The target was a BLUF domain-containing protein from Bacteriovoracales, and the binder was a 64-residue miniprotein.

Target sequence: MCSKVVSMSKEYQIIYISEKTGDFKPEQDLDKIVSSSFRNNNARDVTGVLMYNSGFFFQVIEGKKDDVIYTYNKIILDPRHQNVNLLTDREIENRSFENWPLALVKLNDMDLDVIDHVIAWNDLINDSRRNEPISQEKVDRLIEALRYKIDMDTISSKAA

Starting binder: MEYKINQPVYDKDTKTLYIAFVAEVDGKKRPFYTEAKAPPGLSEEEKIERAKKRVNKYIKEYLQ

Folding the sequences together gives this model.
């Protein structure tokens, strides 16, 4: 448990999109990636989100600069994905996913609440496939959609 | 004490649920992390109930 007051140091953010390889089996591998990333990220105070859909990964990685870069360098060597496209590599004032060592978001055909997110996701996929510059505006819209989805998926409860 | 938990993450190699939650302590929302042993093959509802049980114990033991 840690109470953090870090108003004086800047945070860092890396965001990428990538394509799965043929060796990646979503039903078998996704939970394993998420659980190992959860442990590793928690140990380094790295937070973020991983989204997987249509053979593509989208990930936000936030924390101290050295820890974020270290985490990203390990991620780009993972043989379960390829064609890693760096979308954002910047200092930020506040993290977007500060409460989650890794939140996982999967989009499916039956999730009508995320139809706008699928549309934005398909736009990013198409831009990545065409090797087009991807605007920060599109990335920011997806981040907001993911924050909304995570909030909708969290479970509220009460301890006596 | 009210709290929000993310979907628990199960690791079959360690047979452990990894649990992140947010609770208000001293007027501020703060993140916490805990874990619980669990057998493989639990439904999502069963994982959530085990996570709630662990979080409730954590809160009683460390935050109240």
């Amino acid at each position: 448990m840690c109470s953090k007051v870090v108003s004086m140091s800047k945070e860092y953010q890396i965001i990428y999109i990538s394509e799965k390889t043929g060796d990646f089996k979503p039903e078998q591998d996704l939970d394993k990636i998420v659980s190992s990333s959860f442990r590793n990220n928690n140990a380094r105070d790295v937070t973020g989100v991983l989204m997987y859909n249509s053979g593509f990964f989208f990930q936000v990685i936030e924390g101290k600069k050295d820890d974020v870069i270290y985490t990203y360098n390990k991620i780009i060597l993972d043989p379960r994905h390829q064609n890693v496209n760096l979308l954002t590599d910047r200092e930020i004032e506040n993290r977007s996913f500060e409460n989650w060592p890794l939140a996982l978001v999967k989009l499916n055909d039956m999730d009508l609440d995320v139809i706008d997110h699928v549309i934005a996701w398909n736009d990013l996929i198409n831009d990545s496939r065409r090797n087009e510059p991807i605007s920060q505006e599109k990335v920011d819209r997806l981040i907001e959609a993911l924050r909304y989805k995570i909030d909708m998926d969290t479970i509220s409860s009460k301890a006596a | 004490m009210e709290y929000k938990i993310n979907q628990p993450v199960y690791d079959k190699d360690t047979k452990t649920l990894y649990i992140a939650f947010v609770a208000e302590v001293d007027g501020k929302k703060r993140p916490f992390y805990t874990e619980a042993k669990a057998p493989p093959g639990l439904s999502e509802e069963e994982k959530i109930e085990r996570a709630k049980k662990r979080v409730n114990k954590y809160i009683k033991e460390y935050l109240q």

The site on the target comprised a helical face running from D31 to N42, a loop around N99 and W100, and a C-terminal stretch from I150 to A160. All structures and binding outcomes here came from computation, not from measurement. Each candidate was built on and compared with the best design so far, called the template.

The first candidate combined A20K and F32H. In the binder's third strand, A20 rested against target F38 and W100, while F32, in the fourth, had no consistent contact. The pair was predicted to bind worse and was dropped. No reliable placement on the target emerged, possibly because a long, charged lysine suited that aromatic patch poorly.

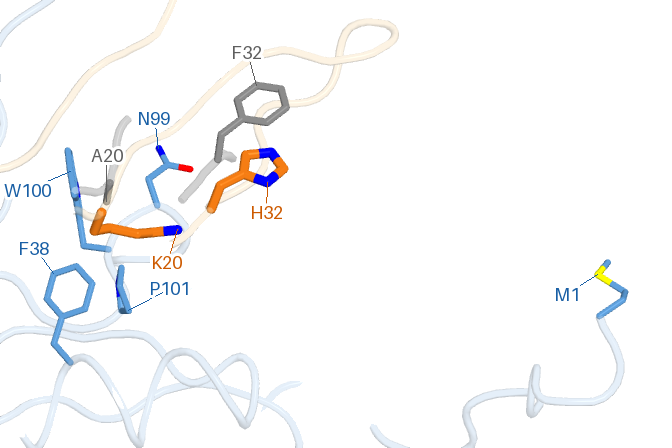
A20K and F32H near target F38, N99, W100 and P101, with old side chains gray, new ones orange and target residues blue. Each close-up shows one of several predicted models, with close polar atoms joined by dashes; the text counts only contacts that most of the models share.

Next came Y3E and N56I. Y3, in the binder's first strand, paired backbones with target S157, made a further hydrogen bond to it and lay against K158 and A159. N56, in the binder's helix, touched target A159. These edits were expected to reduce affinity and left the binding mode uncertain. Glutamate could keep the backbone bond, but probably not the ring's broad packing.

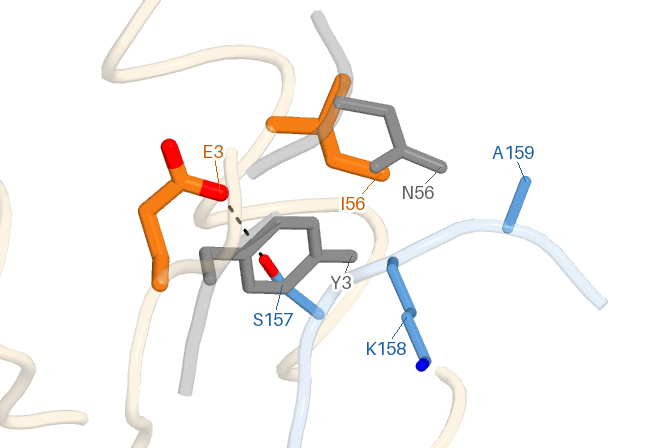
Y3E and N56I with target S157, K158 and A159.

V9H and A20F replaced a second-strand valine touching target V34 and the alanine beside target F38 and W100. This candidate was predicted to bind worse, and its position was unresolved. Phenylalanine often suits aromatic neighbours, but here either new ring may have lacked room.

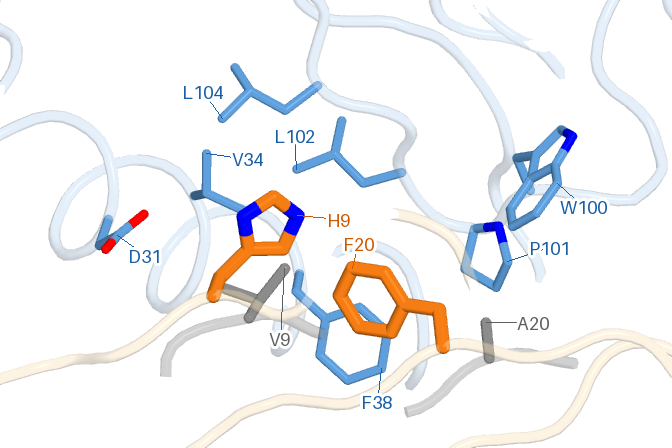
V9H and A20F among target D31, V34, F38 and W100.

E2K reversed a charge lying against target K158, and A20Q lengthened the side chain facing target F38 and W100. Together they were expected to reduce affinity, with no dependable complex to inspect. Repulsion between lysines and a polar amide against aromatic rings were both plausible costs.

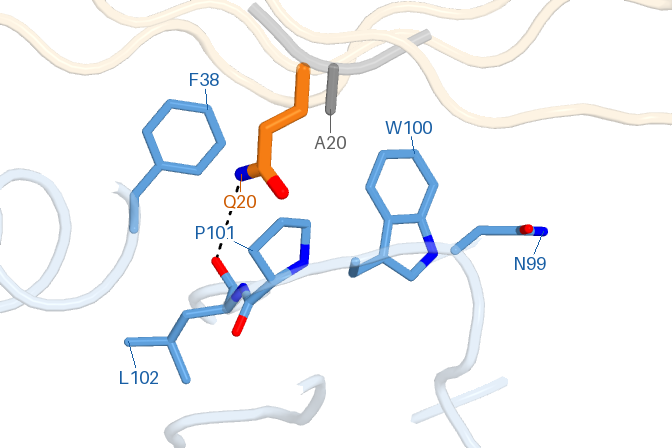
A20Q beside target F38, N99, W100 and P101.

Y3H changed the ring lying along target S157 to A159, and L63H changed a helix residue with no regular target contact. The candidate was predicted to bind worse and could not be placed reliably. Histidine, though aromatic, may have been too small and polar to stand in for tyrosine.

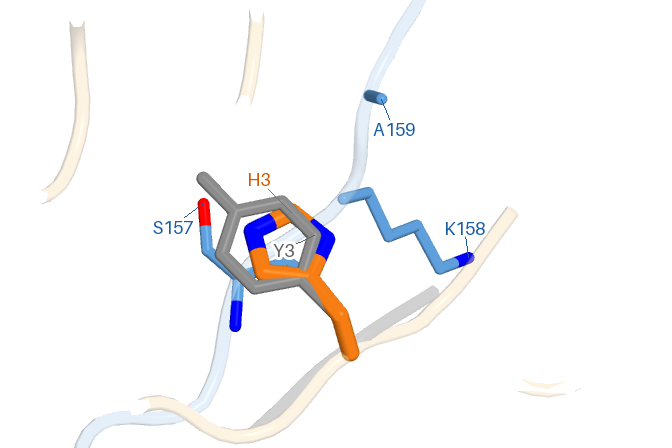
Y3H against target S157, K158 and A159.

E2D and Y3K altered neighbours that both touched target K158, the tyrosine also meeting S157 and A159. Reduced affinity was expected, and the binding mode was again unclear. Acidic, basic and smaller aromatic replacements for Y3 had now all fared poorly, suggesting that its ring mattered, although each came with a second edit.

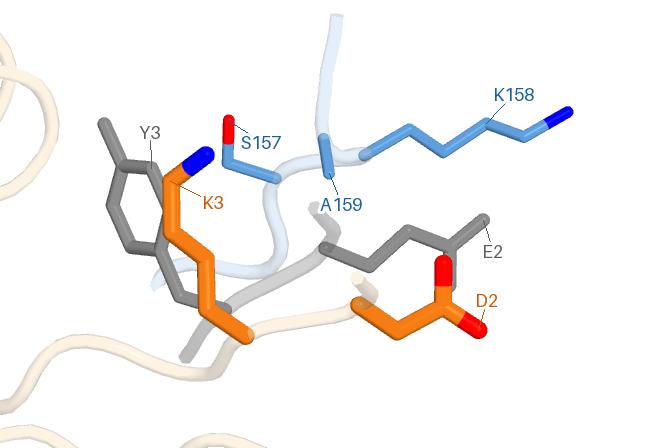
Y3K and E2D near target S157, K158 and A159.

Another candidate carried I5W and I19V. In the first strand, I5 paired backbones with target I155 and packed against it, while I19, in the third, only grazed target F38. This one was predicted to bind better and became the template. W5 kept the isoleucine's contacts and added a hydrogen bond to target S157, whereas V19 remained peripheral. Tryptophan, a broad nonpolar surface with a hydrogen-bond donor, was therefore the likelier contributor.

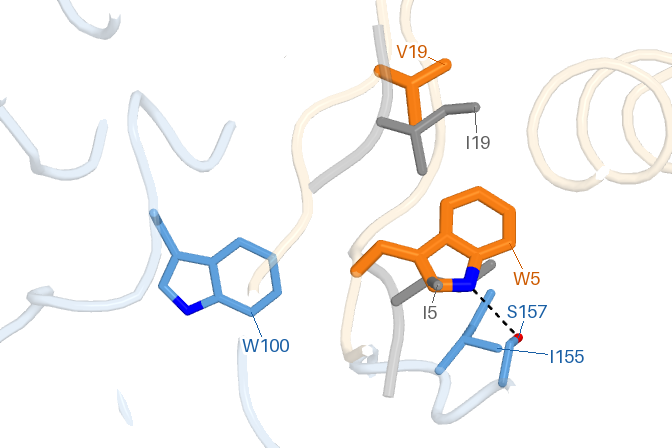
I5W and I19V with target W100, I155 and S157.

Y33M was then paired with N56I. The fourth-strand tyrosine covered target F38, R39 and N42, and the asparagine touched target A159. The candidate was predicted to bind far worse, without a trustworthy placement. A flexible methionine may have been a poor substitute for a flat ring against the helix, although N56I had appeared in an earlier losing pair too.

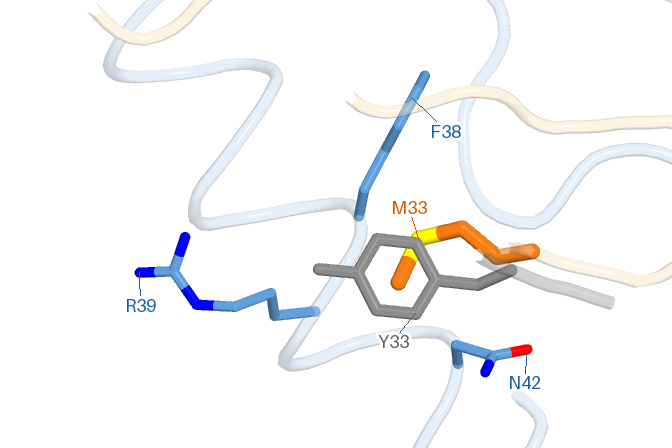
Y33M facing target F38, R39 and N42.

W5I restored isoleucine where tryptophan met target I155 and S157, and A20S added a hydroxyl beside target F38 and P101. The combination was expected to reduce affinity, and its contacts could not be established. Isoleucine has no side-chain hydrogen-bond donor, and serine may have been too polar for its surroundings.

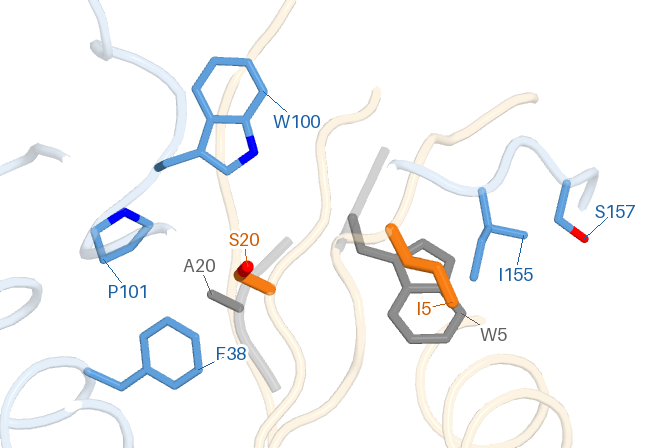
W5I and A20S with target F38, W100, P101, I155 and S157.

W5I also appeared with N56D, combining removal of the ring at target I155 and S157 with a new charge beside target A159. Worse binding was predicted, with no settled arrangement. Both reversions were consistent with a useful role for W5, but neither tested it alone.

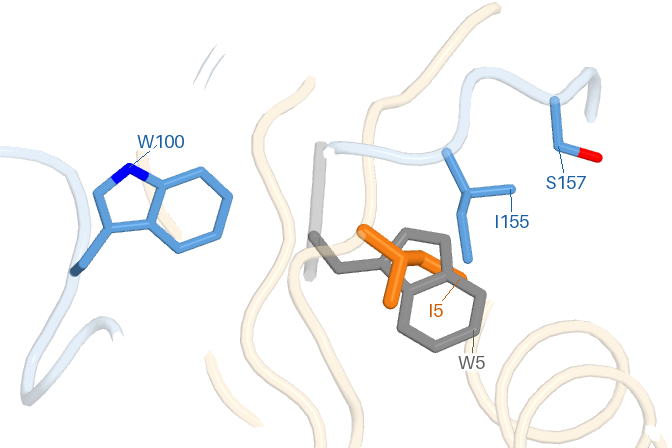
W5I near target W100, I155 and S157.

K29S and K52H replaced a fourth-strand lysine with no lasting contact and a helix lysine that just brushed target S157. They were expected to reduce affinity, and no reliable complex resulted. The sparse original contacts did not explain this.

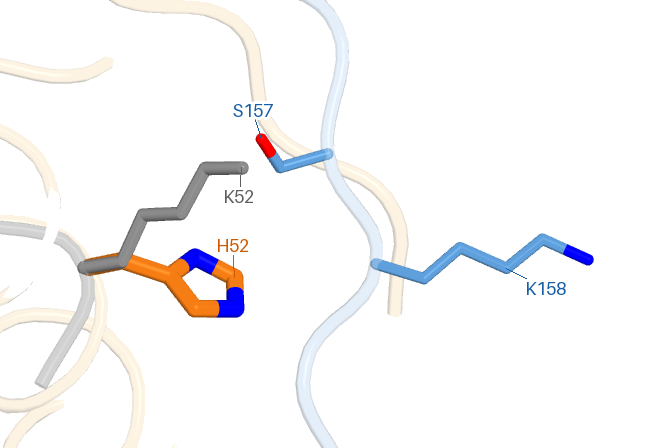
K52H beside target S157 and K158.

D11Y and A20S changed a second-strand aspartate hydrogen-bonded to target S35 and the alanine against target F38 and P101. The prediction was for far worse binding, with the binder's position left in doubt. A bulky tyrosine may have disrupted the short polar contact, on top of any cost from the serine.

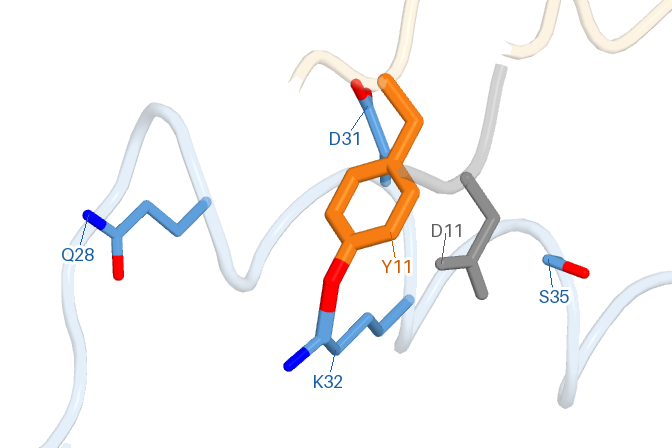
D11Y among target Q28, D31, K32 and S35.

N6L and F32Y followed. N6, in the first strand, lay against target W100, and F32 by then grazed target N42. The pair was expected to enhance affinity and was carried forward. L6 touched target I150, D153 and T154 as well as W100, while Y32 had no consistent contact. Leucine probably helped by filling a partly nonpolar space between the target's loop and its C-terminal stretch.

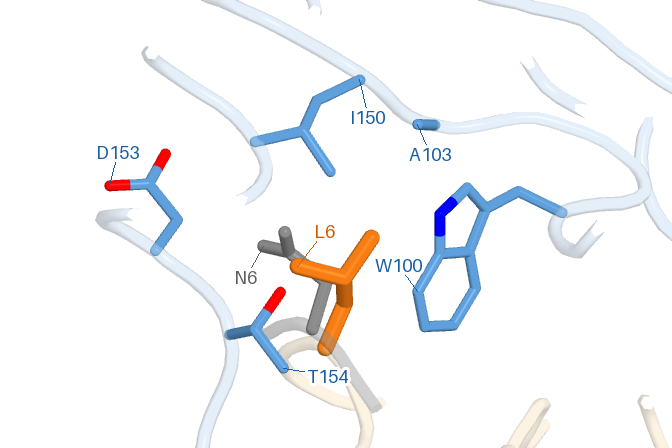
N6L with target W100, A103, I150, D153 and T154.

Y18S and V22N both lay in the third strand. Y18 packed against target S35 and F38 and hydrogen-bonded to R39, while V22 touched target N99. This candidate was predicted to bind better and became the template. S18 hydrogen-bonded to target S35 and still touched F38, and N22 bonded to the backbone of target N99. The second strand shifted too: Y10 gained a backbone hydrogen bond to target D31, and D11 left target S35 for K32. The smaller serine may have let the sheet settle differently against the helix.

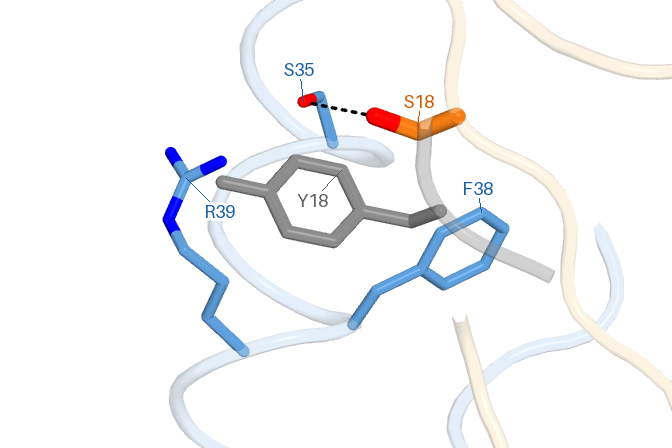
Y18S beside target S35, F38 and R39.

K29N and K52L revisited the two lysines. K29 now rested on target N99, while K52 still only brushed target S157. Enhanced affinity was expected, and both edits were kept. N29 hydrogen-bonded to target N99, plausibly because amides can both donate and accept such bonds, and L52 remained marginal. The contrast with K29S and K52H could have reflected the different side chains or the changed template.

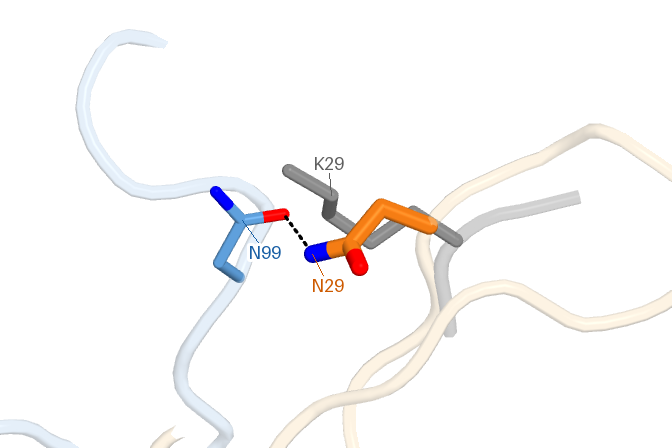
K29N next to target N99.

K4F and L6I edited the first strand, where K4 touched target T154 and S156, and L6 met target W100, A103, D153 and T154. The candidate was predicted to bind far worse and had no reliable placement. Isoleucine branches closer to the backbone than leucine and may have fitted that space badly, though the phenylalanine could also have been responsible.

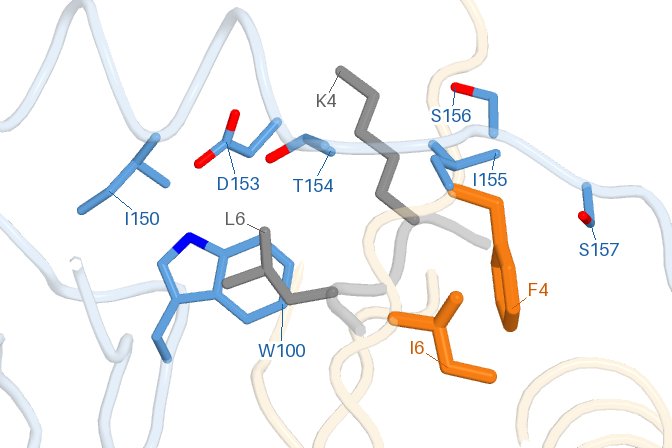
L6I and K4F, overlaid on the template's pose, with target W100, I150 and D153 to S157.

A20M and E35D changed the alanine against target F38 and W100 and a fourth-strand glutamate forming a salt bridge with target R39. They were expected to reduce affinity greatly. M20 reached further, adding target P101, L102 and A103, but the shorter D35 hardly met R39. Binder Y10 also lost its bond to target D31, and binder P31 lost touch with target W100. Methionine may have wedged the surfaces apart while aspartate fell short of its partner, so wider contact at one position was no guarantee of a better fit.

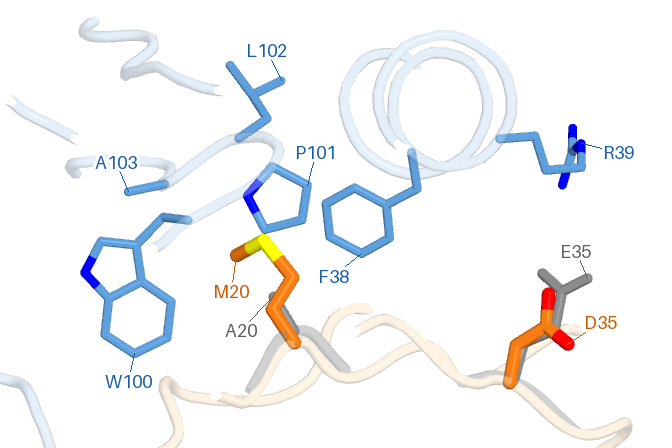
A20M and E35D with target F38, R39 and W100 to A103.

The best design overall carried I5W, N6L, Y18S, I19V, V22N, K29N, F32Y and K52L. It was predicted to bind far better than the starting binder, and its interface was modelled with confidence.

Final binder: MEYKWLQPVYDKDTKTLSVAFNAEVDGKNRPYYTEAKAPPGLSEEEKIERALKRVNKYIKEYLQ

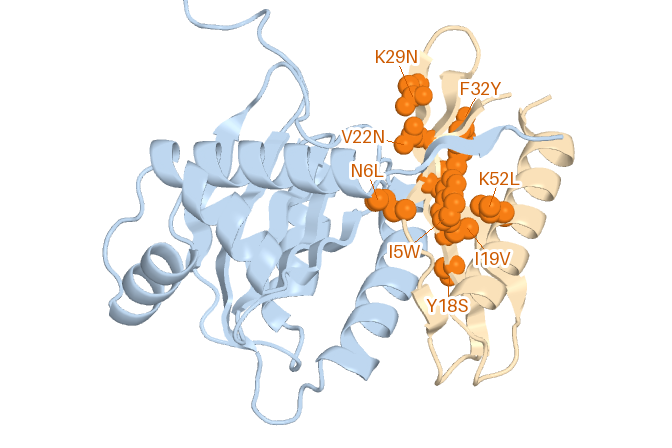
The final complex, with the target pale blue, the binder pale orange and side chains changed from the start as orange spheres.

Since edits always came in pairs, the preferences at single positions remained inferences. Along the target's C-terminal stretch, the predictions favored backbone pairing from binder M1, Y3 and W5 to target A159, S157 and I155. They favored large aromatics at binder positions 3 and 5, with leucine at 6 reaching target W100.

Against the target's helix, they favored a compact V9, a small polar S18, alanine at 20 and a tyrosine ring at 33 over target F38. Binder E35 supplied an acid long enough to reach target R39, and binder D13 paired with target K32. Target N99 was best served by hydrogen-bonding amides at binder positions 22 and 29.

The predictions argued against replacing A20, whether with something larger or more polar, and against giving up the rings at binder positions 3, 5 and 33. Bulky rings at 4, 9 or 11, replacements for N56, and even the conservative L6I and E35D appeared only in candidates predicted to bind worse.